# A helical minibinder against a Mug135-like domain protein

A phenylalanine, the only aromatic residue in the site, lay near one end of the helical surface that this minibinder covered. Beyond it ran a strip of leucine, isoleucine, valine and methionine side chains, bordered by polar and charged ones. The target was a Mug135-like C-terminal domain-containing protein from *Laccaria amethystina* LaAM-08-1, and the binder had 66 residues, mostly in two helices.

Target sequence: MNTVVDPAWFQAAIQPLQNEVQQLSRDIRGGIMPDLKRLMNESRGDGTVVVFDIVPFTDGSDPTQPPNNLPPLHSVNAIENLNGLQIAAYFNGYGIVPPVGANTVATNCLQKDTLKQLVGACP

Starting binder sequence: MLARETRRKKREVEEIYERLERLPPGSPEYIRIKRRLVREAEELEDMVDELNRELERFLRENGLID

All structures and outcomes below came from computation, and none from an experiment. Each step made one or more substitutions in the binder and was compared with the best design so far.

## Step 1: E14D

E14D was disfavored by the calculation and was not kept. The glutamate, in the binder's first helix, had rested against target I32, whereas aspartate hardly reached it. Binder K10 also lost its contact with target I32, and binder L59 its contact with target Q18. Both acids carry the same charge, so the missing methylene group was the likely cause.

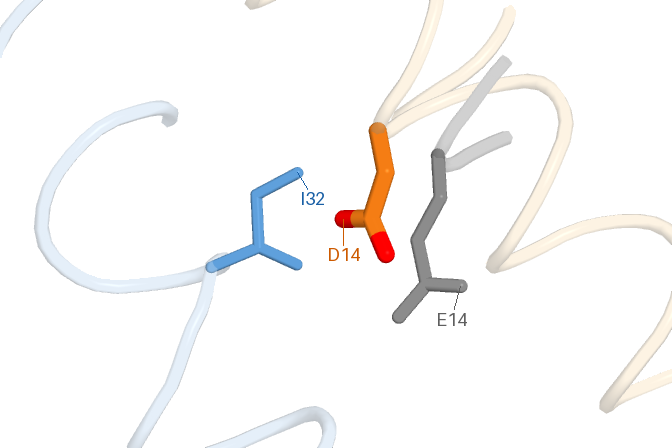
E14D beside target I32, with the old side chain in gray, the new one in orange and the target in blue. Only one of the repeated predictions is pictured each time, with dashes for its possible hydrogen bonds; some don't hold up in repeat predictions, and the text doesn't count them.

## Step 2: L44Y

L44Y was predicted to destabilize the complex severely, and leucine stayed. From the middle of the second helix, L44 had packed against target I28. With tyrosine, the model could not place the binder reliably, so there were no new contacts to read. A rigid ring with a polar tip may have been too bulky for this nonpolar spot.

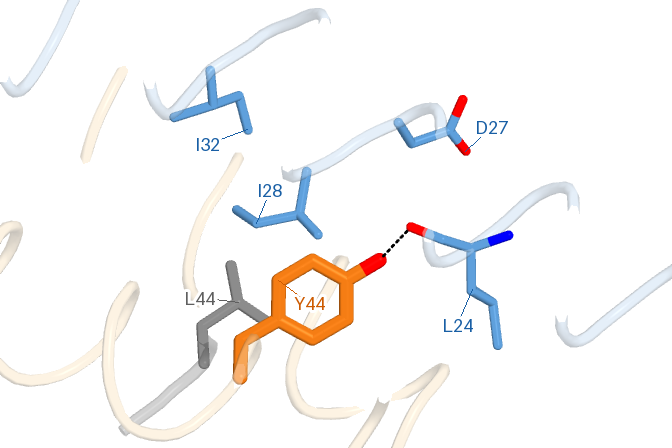
L44Y with target L24, D27, I28 and I32.

## Step 3: M1K/E14K/L37F

M1K/E14K/L37F was far inferior by the score and was discarded. At the binder's N-terminus, M1 had grazed target L17, and lysine found no lasting partner. K14 still lay against target I32. In the second helix, F37 kept the leucine's contact with target L36 and extended to target D35 and L39.

Binder K10 gained a salt bridge to target D27, binder V13 reached target I32, and binder Y17 hydrogen-bonded to target R38, while binder L59 left target Q18. These mostly added contacts did not explain so large a decline.

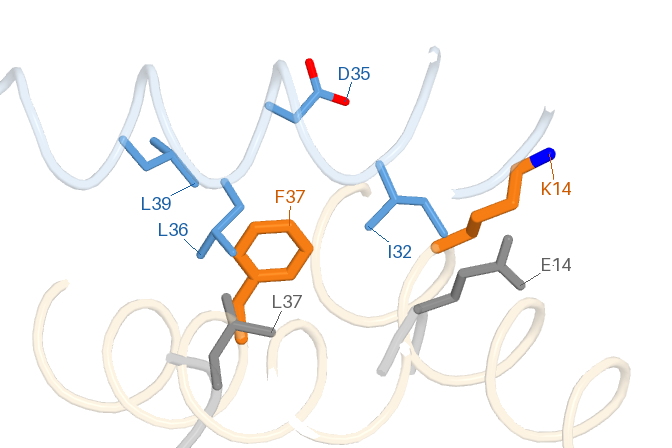
L37F and E14K with target I32, D35, L36 and L39.

## Step 4: L51F/N62P/L64V

The model judged L51F/N62P/L64V much less likely to bind, and it was dropped. Binder L51 had covered target V21. Near the binder's C-terminus, N62 had touched target F10, and L64 had touched target F10 and Q11. The variant had no dependable bound structure. Crowding by phenylalanine, disruption of the helix end by proline and the shorter reach of valine were all possible causes.

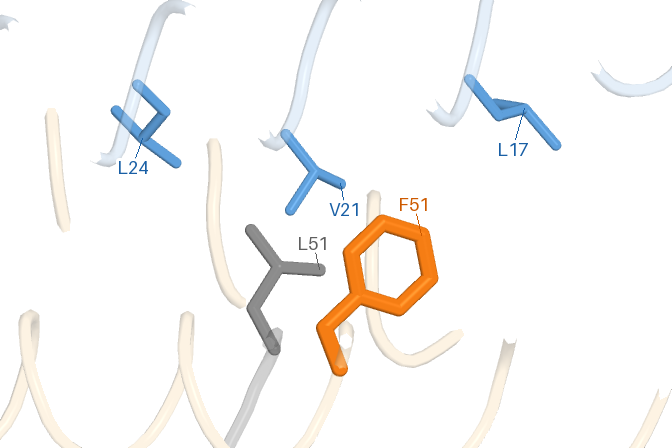
L51F with target L17, V21 and L24.

## Step 5: K10W

K10W was predicted to stabilize the complex and became the best design so far. The lysine, in the first helix, had laid its chain across target I28 and I32. Tryptophan kept the contact with target I28 and covered target L24 and D27 in place of I32. Its broad, rigid ring probably shielded this largely hydrophobic patch better than a thin, flexible lysine could.

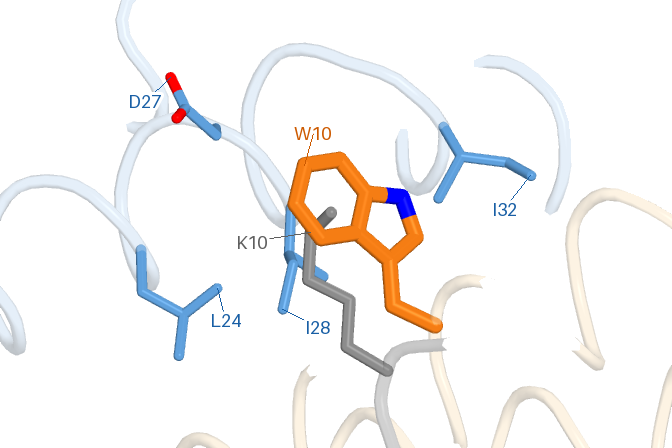
K10W with target L24, D27, I28 and I32.

## Step 6: Y17N

Y17N was inferior by the score, so tyrosine was retained. The ring had projected from the first helix onto target D35 and L36, but asparagine only brushed L36. A short polar amide apparently could not replace the reach and nonpolar surface of the aromatic side chain.

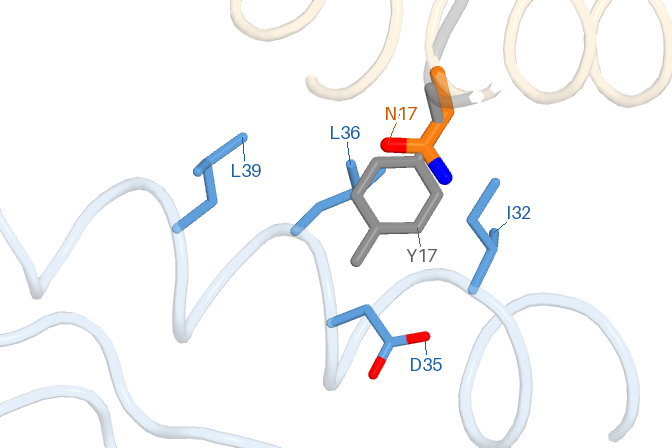
Y17N with target I32, D35, L36 and L39.

## Step 7: A3W/L51I/L55N

The calculation strongly disfavored A3W/L51I/L55N, and it was set aside. Near the start of the first helix, A3 had only skimmed target E20 and L24, while tryptophan lay against target L17, E20 and V21. In the second helix, I51 still touched target V21, as did N55, which lost the leucine's contact with target Q18. Binder K34 gained a hydrogen bond to the backbone of target L39.

Putting a polar amide against a valine may have been costly, and isoleucine and asparagine both suit helices less well than leucine does. No substitution could be blamed individually.

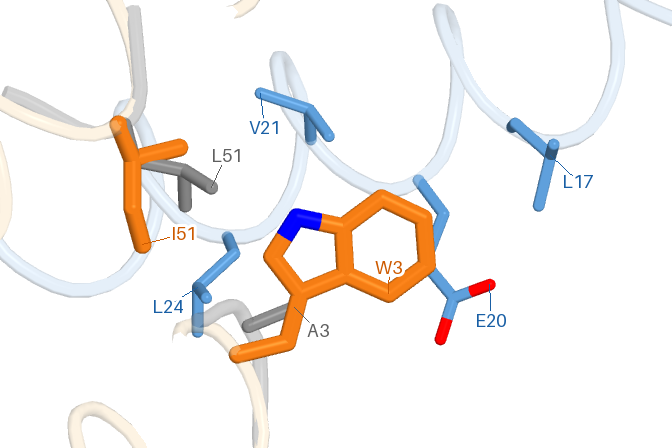
A3W and L51I with target L17, E20, V21 and L24.

## Step 8: L44Y

L44Y, now made in the design carrying W10, was again much less likely to bind by the model and was rejected. Here the leucine had contacted both target I28 and M33, and tyrosine once more left the binder without a reliable placement. The same result in two backgrounds supported the idea that this position had little room for a tyrosine ring.

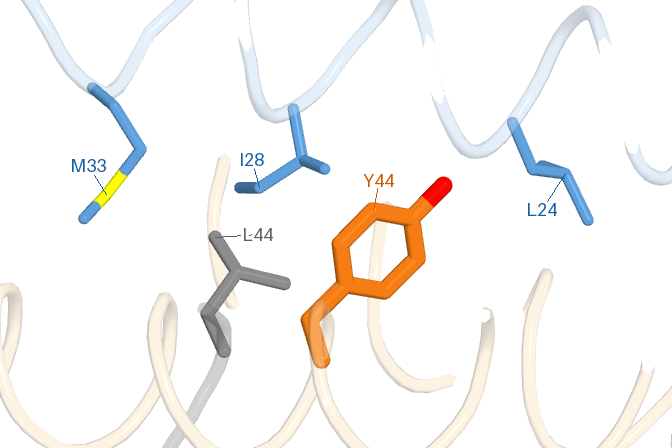
L44Y with target L24, I28 and M33.

## Step 9: E45W/L51F/L59G

E45W/L51F/L59G was predicted to destabilize the complex greatly and went no further. All three positions lay in the second helix. Binder E45 had formed a salt bridge with target K37, binder L51 had sat on target V21, and binder L59 had lightly touched target I14 and Q18.

No trustworthy pose emerged. The variant removed a charge partner, added two bulky rings and put a flexible glycine into a helix. It shared L51F with step 4, which made that substitution a suspect, although it was never tested alone.

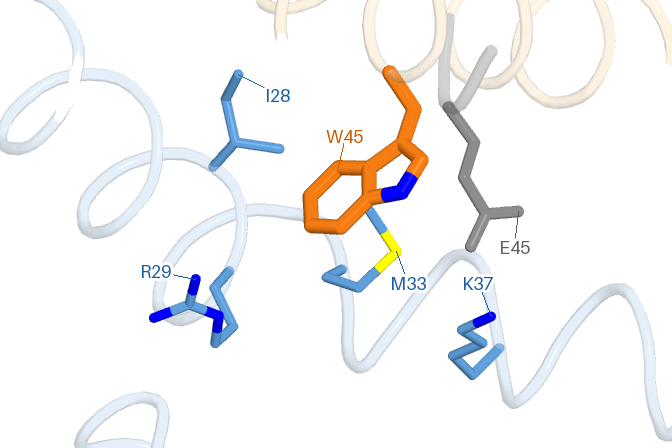
E45W with target I28, R29, M33 and K37.

## Step 10: T6M

T6M was far inferior by the score, and threonine remained. Both side chains packed against target L24 from the first helix, so the contacts offered no explanation. The longer methionine might have fitted poorly between its binder neighbors T6 had shared that leucine with, R7 and W10. A more hydrophobic side chain was not automatically an improvement here.

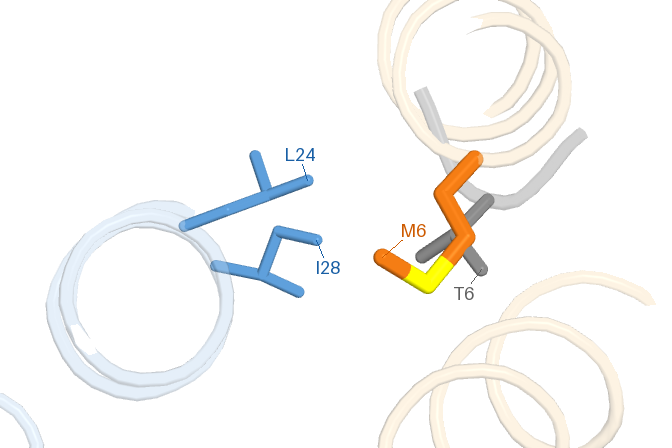
T6M with target L24 and I28.

## Step 11: R7E/Y30W/D49R

R7E/Y30W/D49R was heavily disfavored by the calculation and was abandoned. Binder E7 still touched target L24 but lost the arginine's salt bridge to target E20. Binder D49 had paired with target R29, and arginine in its place held no steady contact. Neither did W30, in the second helix, where tyrosine had just reached target L39.

Each charge reversal replaced an attractive pair with like charges. That was a plausible reason for the decline, though neither reversal was isolated.

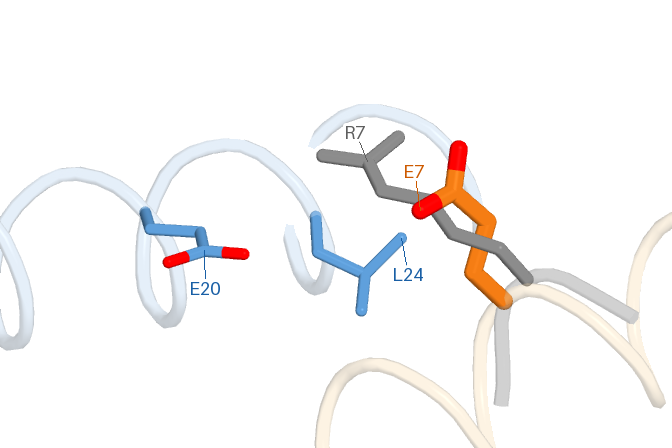
R7E with target E20 and L24.

## Step 12: A3T/P25R/N62V

A3T/P25R/N62V was more likely to bind, by the model, and all three substitutions were carried forward. Binder T3 packed against target E20 and L24, which alanine had hardly met, and hydrogen-bonded to E20. In the loop between the binder's helices, P25 had lacked a stable partner, whereas arginine formed a salt bridge with target E42. Binder V62 kept the contact with target F10, offering the ring a nonpolar neighbor in place of an amide.

Binder Y17 also gained contact with target L39, and binder K34 hydrogen-bonded to that residue's backbone. The benefit could be assigned only to the whole set.

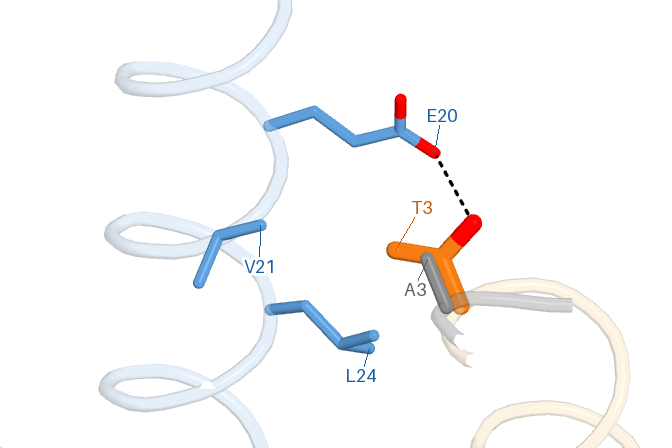
A3T with target E20, V21 and L24.

## Step 13: Y17Q/D49Q/L59M

Y17Q/D49Q/L59M was predicted to destabilize the complex and was not adopted. Binder Q17 touched target I32 instead of the tyrosine's partners, target D35 and L39. Neutral Q49 lost the salt bridge to target R29, while M59 preserved the contact with target Q18. Binder W10 and V13 picked up target I32, but binder K34 lost its hydrogen bond to the backbone of target L39.

The result agreed with step 6 in suggesting that an amide was a poor replacement for Y17, although the lost charge pair could also have contributed.

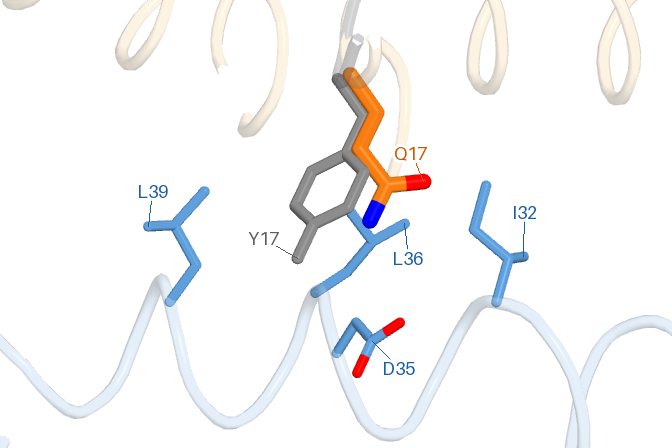
Y17Q with target I32, D35, L36 and L39.

## Step 14: V38L/A41G/N52D

V38L/A41G/N52D was superior by the score and became the best design so far. Along the second helix, L38 packed against target M40 as valine had. G41 only grazed target M33 and L36, where alanine had rested on L36. D52 kept the asparagine's hydrogen bond to target S25 and added a salt bridge to target R29, which already paired with binder D49.

Binder K34 gained a salt bridge to target E42, and binder L51 and L55 reached target L24 and Q22, respectively. Binder T3 let go of target E20, and binder L64 of target F10. The new charge pairs may have helped, but no variant isolated their effect.

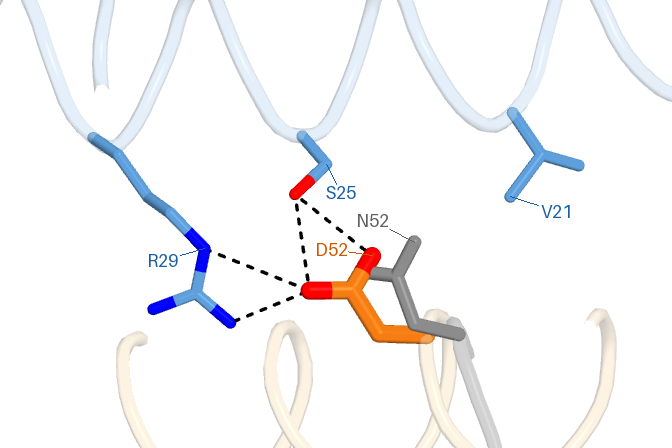
N52D with target V21, S25 and R29.

## Step 15: L37V/V62N/L64I

L37V/V62N/L64I was about level by the score, so the previous design stood. Binder V37 still met target L36, and the restored N62 still met target F10. In the binder's tail, I64 kept target I14 but gave up target Q11. Binder E14 gained contact with target I32, while binder K34 lost its bonds to target L39 and E42. Unless opposing effects canceled, neither V62 nor those lysine bonds were essential.

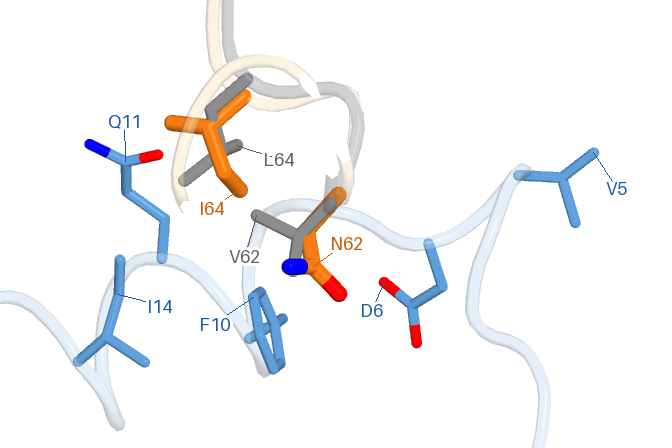
L64I and V62N with target V5, D6, F10, Q11 and I14.

## Step 16: Y30F/L44I/L51K

By the model, Y30F/L44I/L51K was much less likely to bind, and it was discarded. Binder F30 lost the tyrosine's faint contact with target L39, and binder I44 held target I28 but no longer M33. Binder K51 had no steady partner where leucine had covered target V21 and L24.

The binder's first three residues engaged target E20, partly through backbone hydrogen bonds. Meanwhile binder R7 lost its salt bridge to that residue, and binder W10 left target L24 and D27. A charge facing the hydrophobic strip may have unsettled the interface, though the other substitutions could not be excluded.

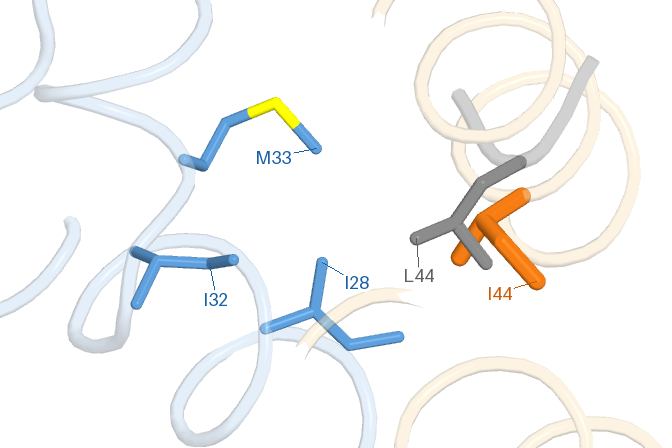
L44I with target I28, I32 and M33.

## Step 17: D52P/L64Q/I65P

D52P/L64Q/I65P left the predicted stability of the complex essentially unchanged and was not kept. Binder P52 lost the bonds to target S25 and R29, and binder Q64 lost target Q11 and I14. Binder position 65 had no lasting contact before or after. Binder L51, L55 and F58 lost target L24, Q22 and I14, respectively, while binder L2 gained target L17 and binder T3 regained target E20.

The tie was surprising for a proline within a helix. Gains at the N-terminus may have compensated, but the result cautioned against crediting step 14 to D52 alone.

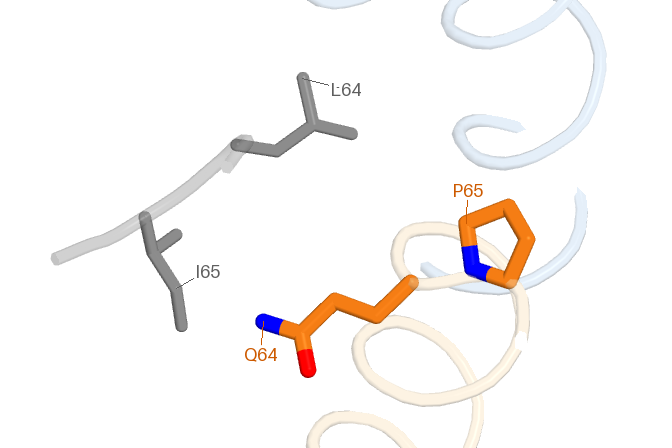
L64Q and I65P, with the old binder laid onto the new pose and no target residue near enough to be drawn.

## The final design

The best design overall came from step 14 and carried A3T/K10W/P25R/V38L/A41G/N52D/N62V. It was far superior to the start by the score, and its interface was predicted with confidence.

Final binder sequence: MLTRETRRKWREVEEIYERLERLPRGSPEYIRIKRRLLREGEELEDMVDELDRELERFLREVGLID

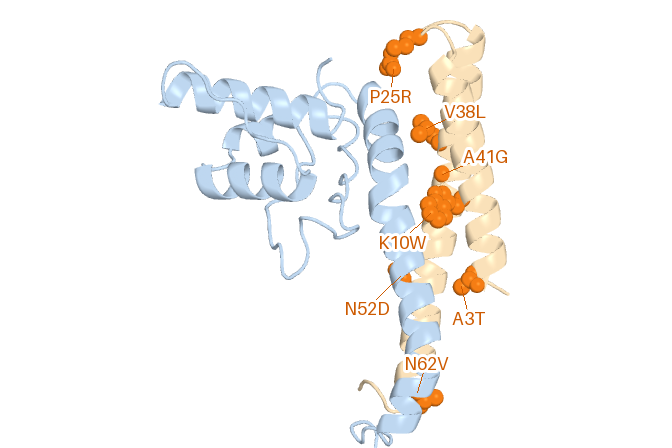
The final complex, with the target in pale blue, the binder in pale orange and the side chains that differ from the start as orange spheres.

## What the predictions favored for this target

The predictions favored close-fitting cover of the target's hydrophobic strip. Single substitutions gave the clearest evidence: tryptophan at binder position 10 over target L24 and I28, tyrosine at 17 near target D35, L36 and L39, and leucine at 44 against target I28 and M33. They also favored threonine over methionine at binder position 6, and glutamate over aspartate at 14. Leucines at binder positions 51 and 55 covered target V21, and every variant replacing either fared much worse, though always with other changes present.

Along the edges, the favored designs matched the target's charges: binder R7 with target E20, binder D49 and D52 with target R29, binder E45 with target K37, and binder R25 and K34 with target E42. None of these pairs was tested alone, and those made by K34 and D52 could be lost with little net change. The binder's tail, near target F10, Q11 and I14, also appeared fairly tolerant.

The calculation argued against tyrosine at binder position 44 and a small amide at 17. Less directly, it argued against bulky or charged residues at 51 and charge reversals at 7 and 49. Extra contacts or greater hydrophobicity alone did not reliably improve predicted binding.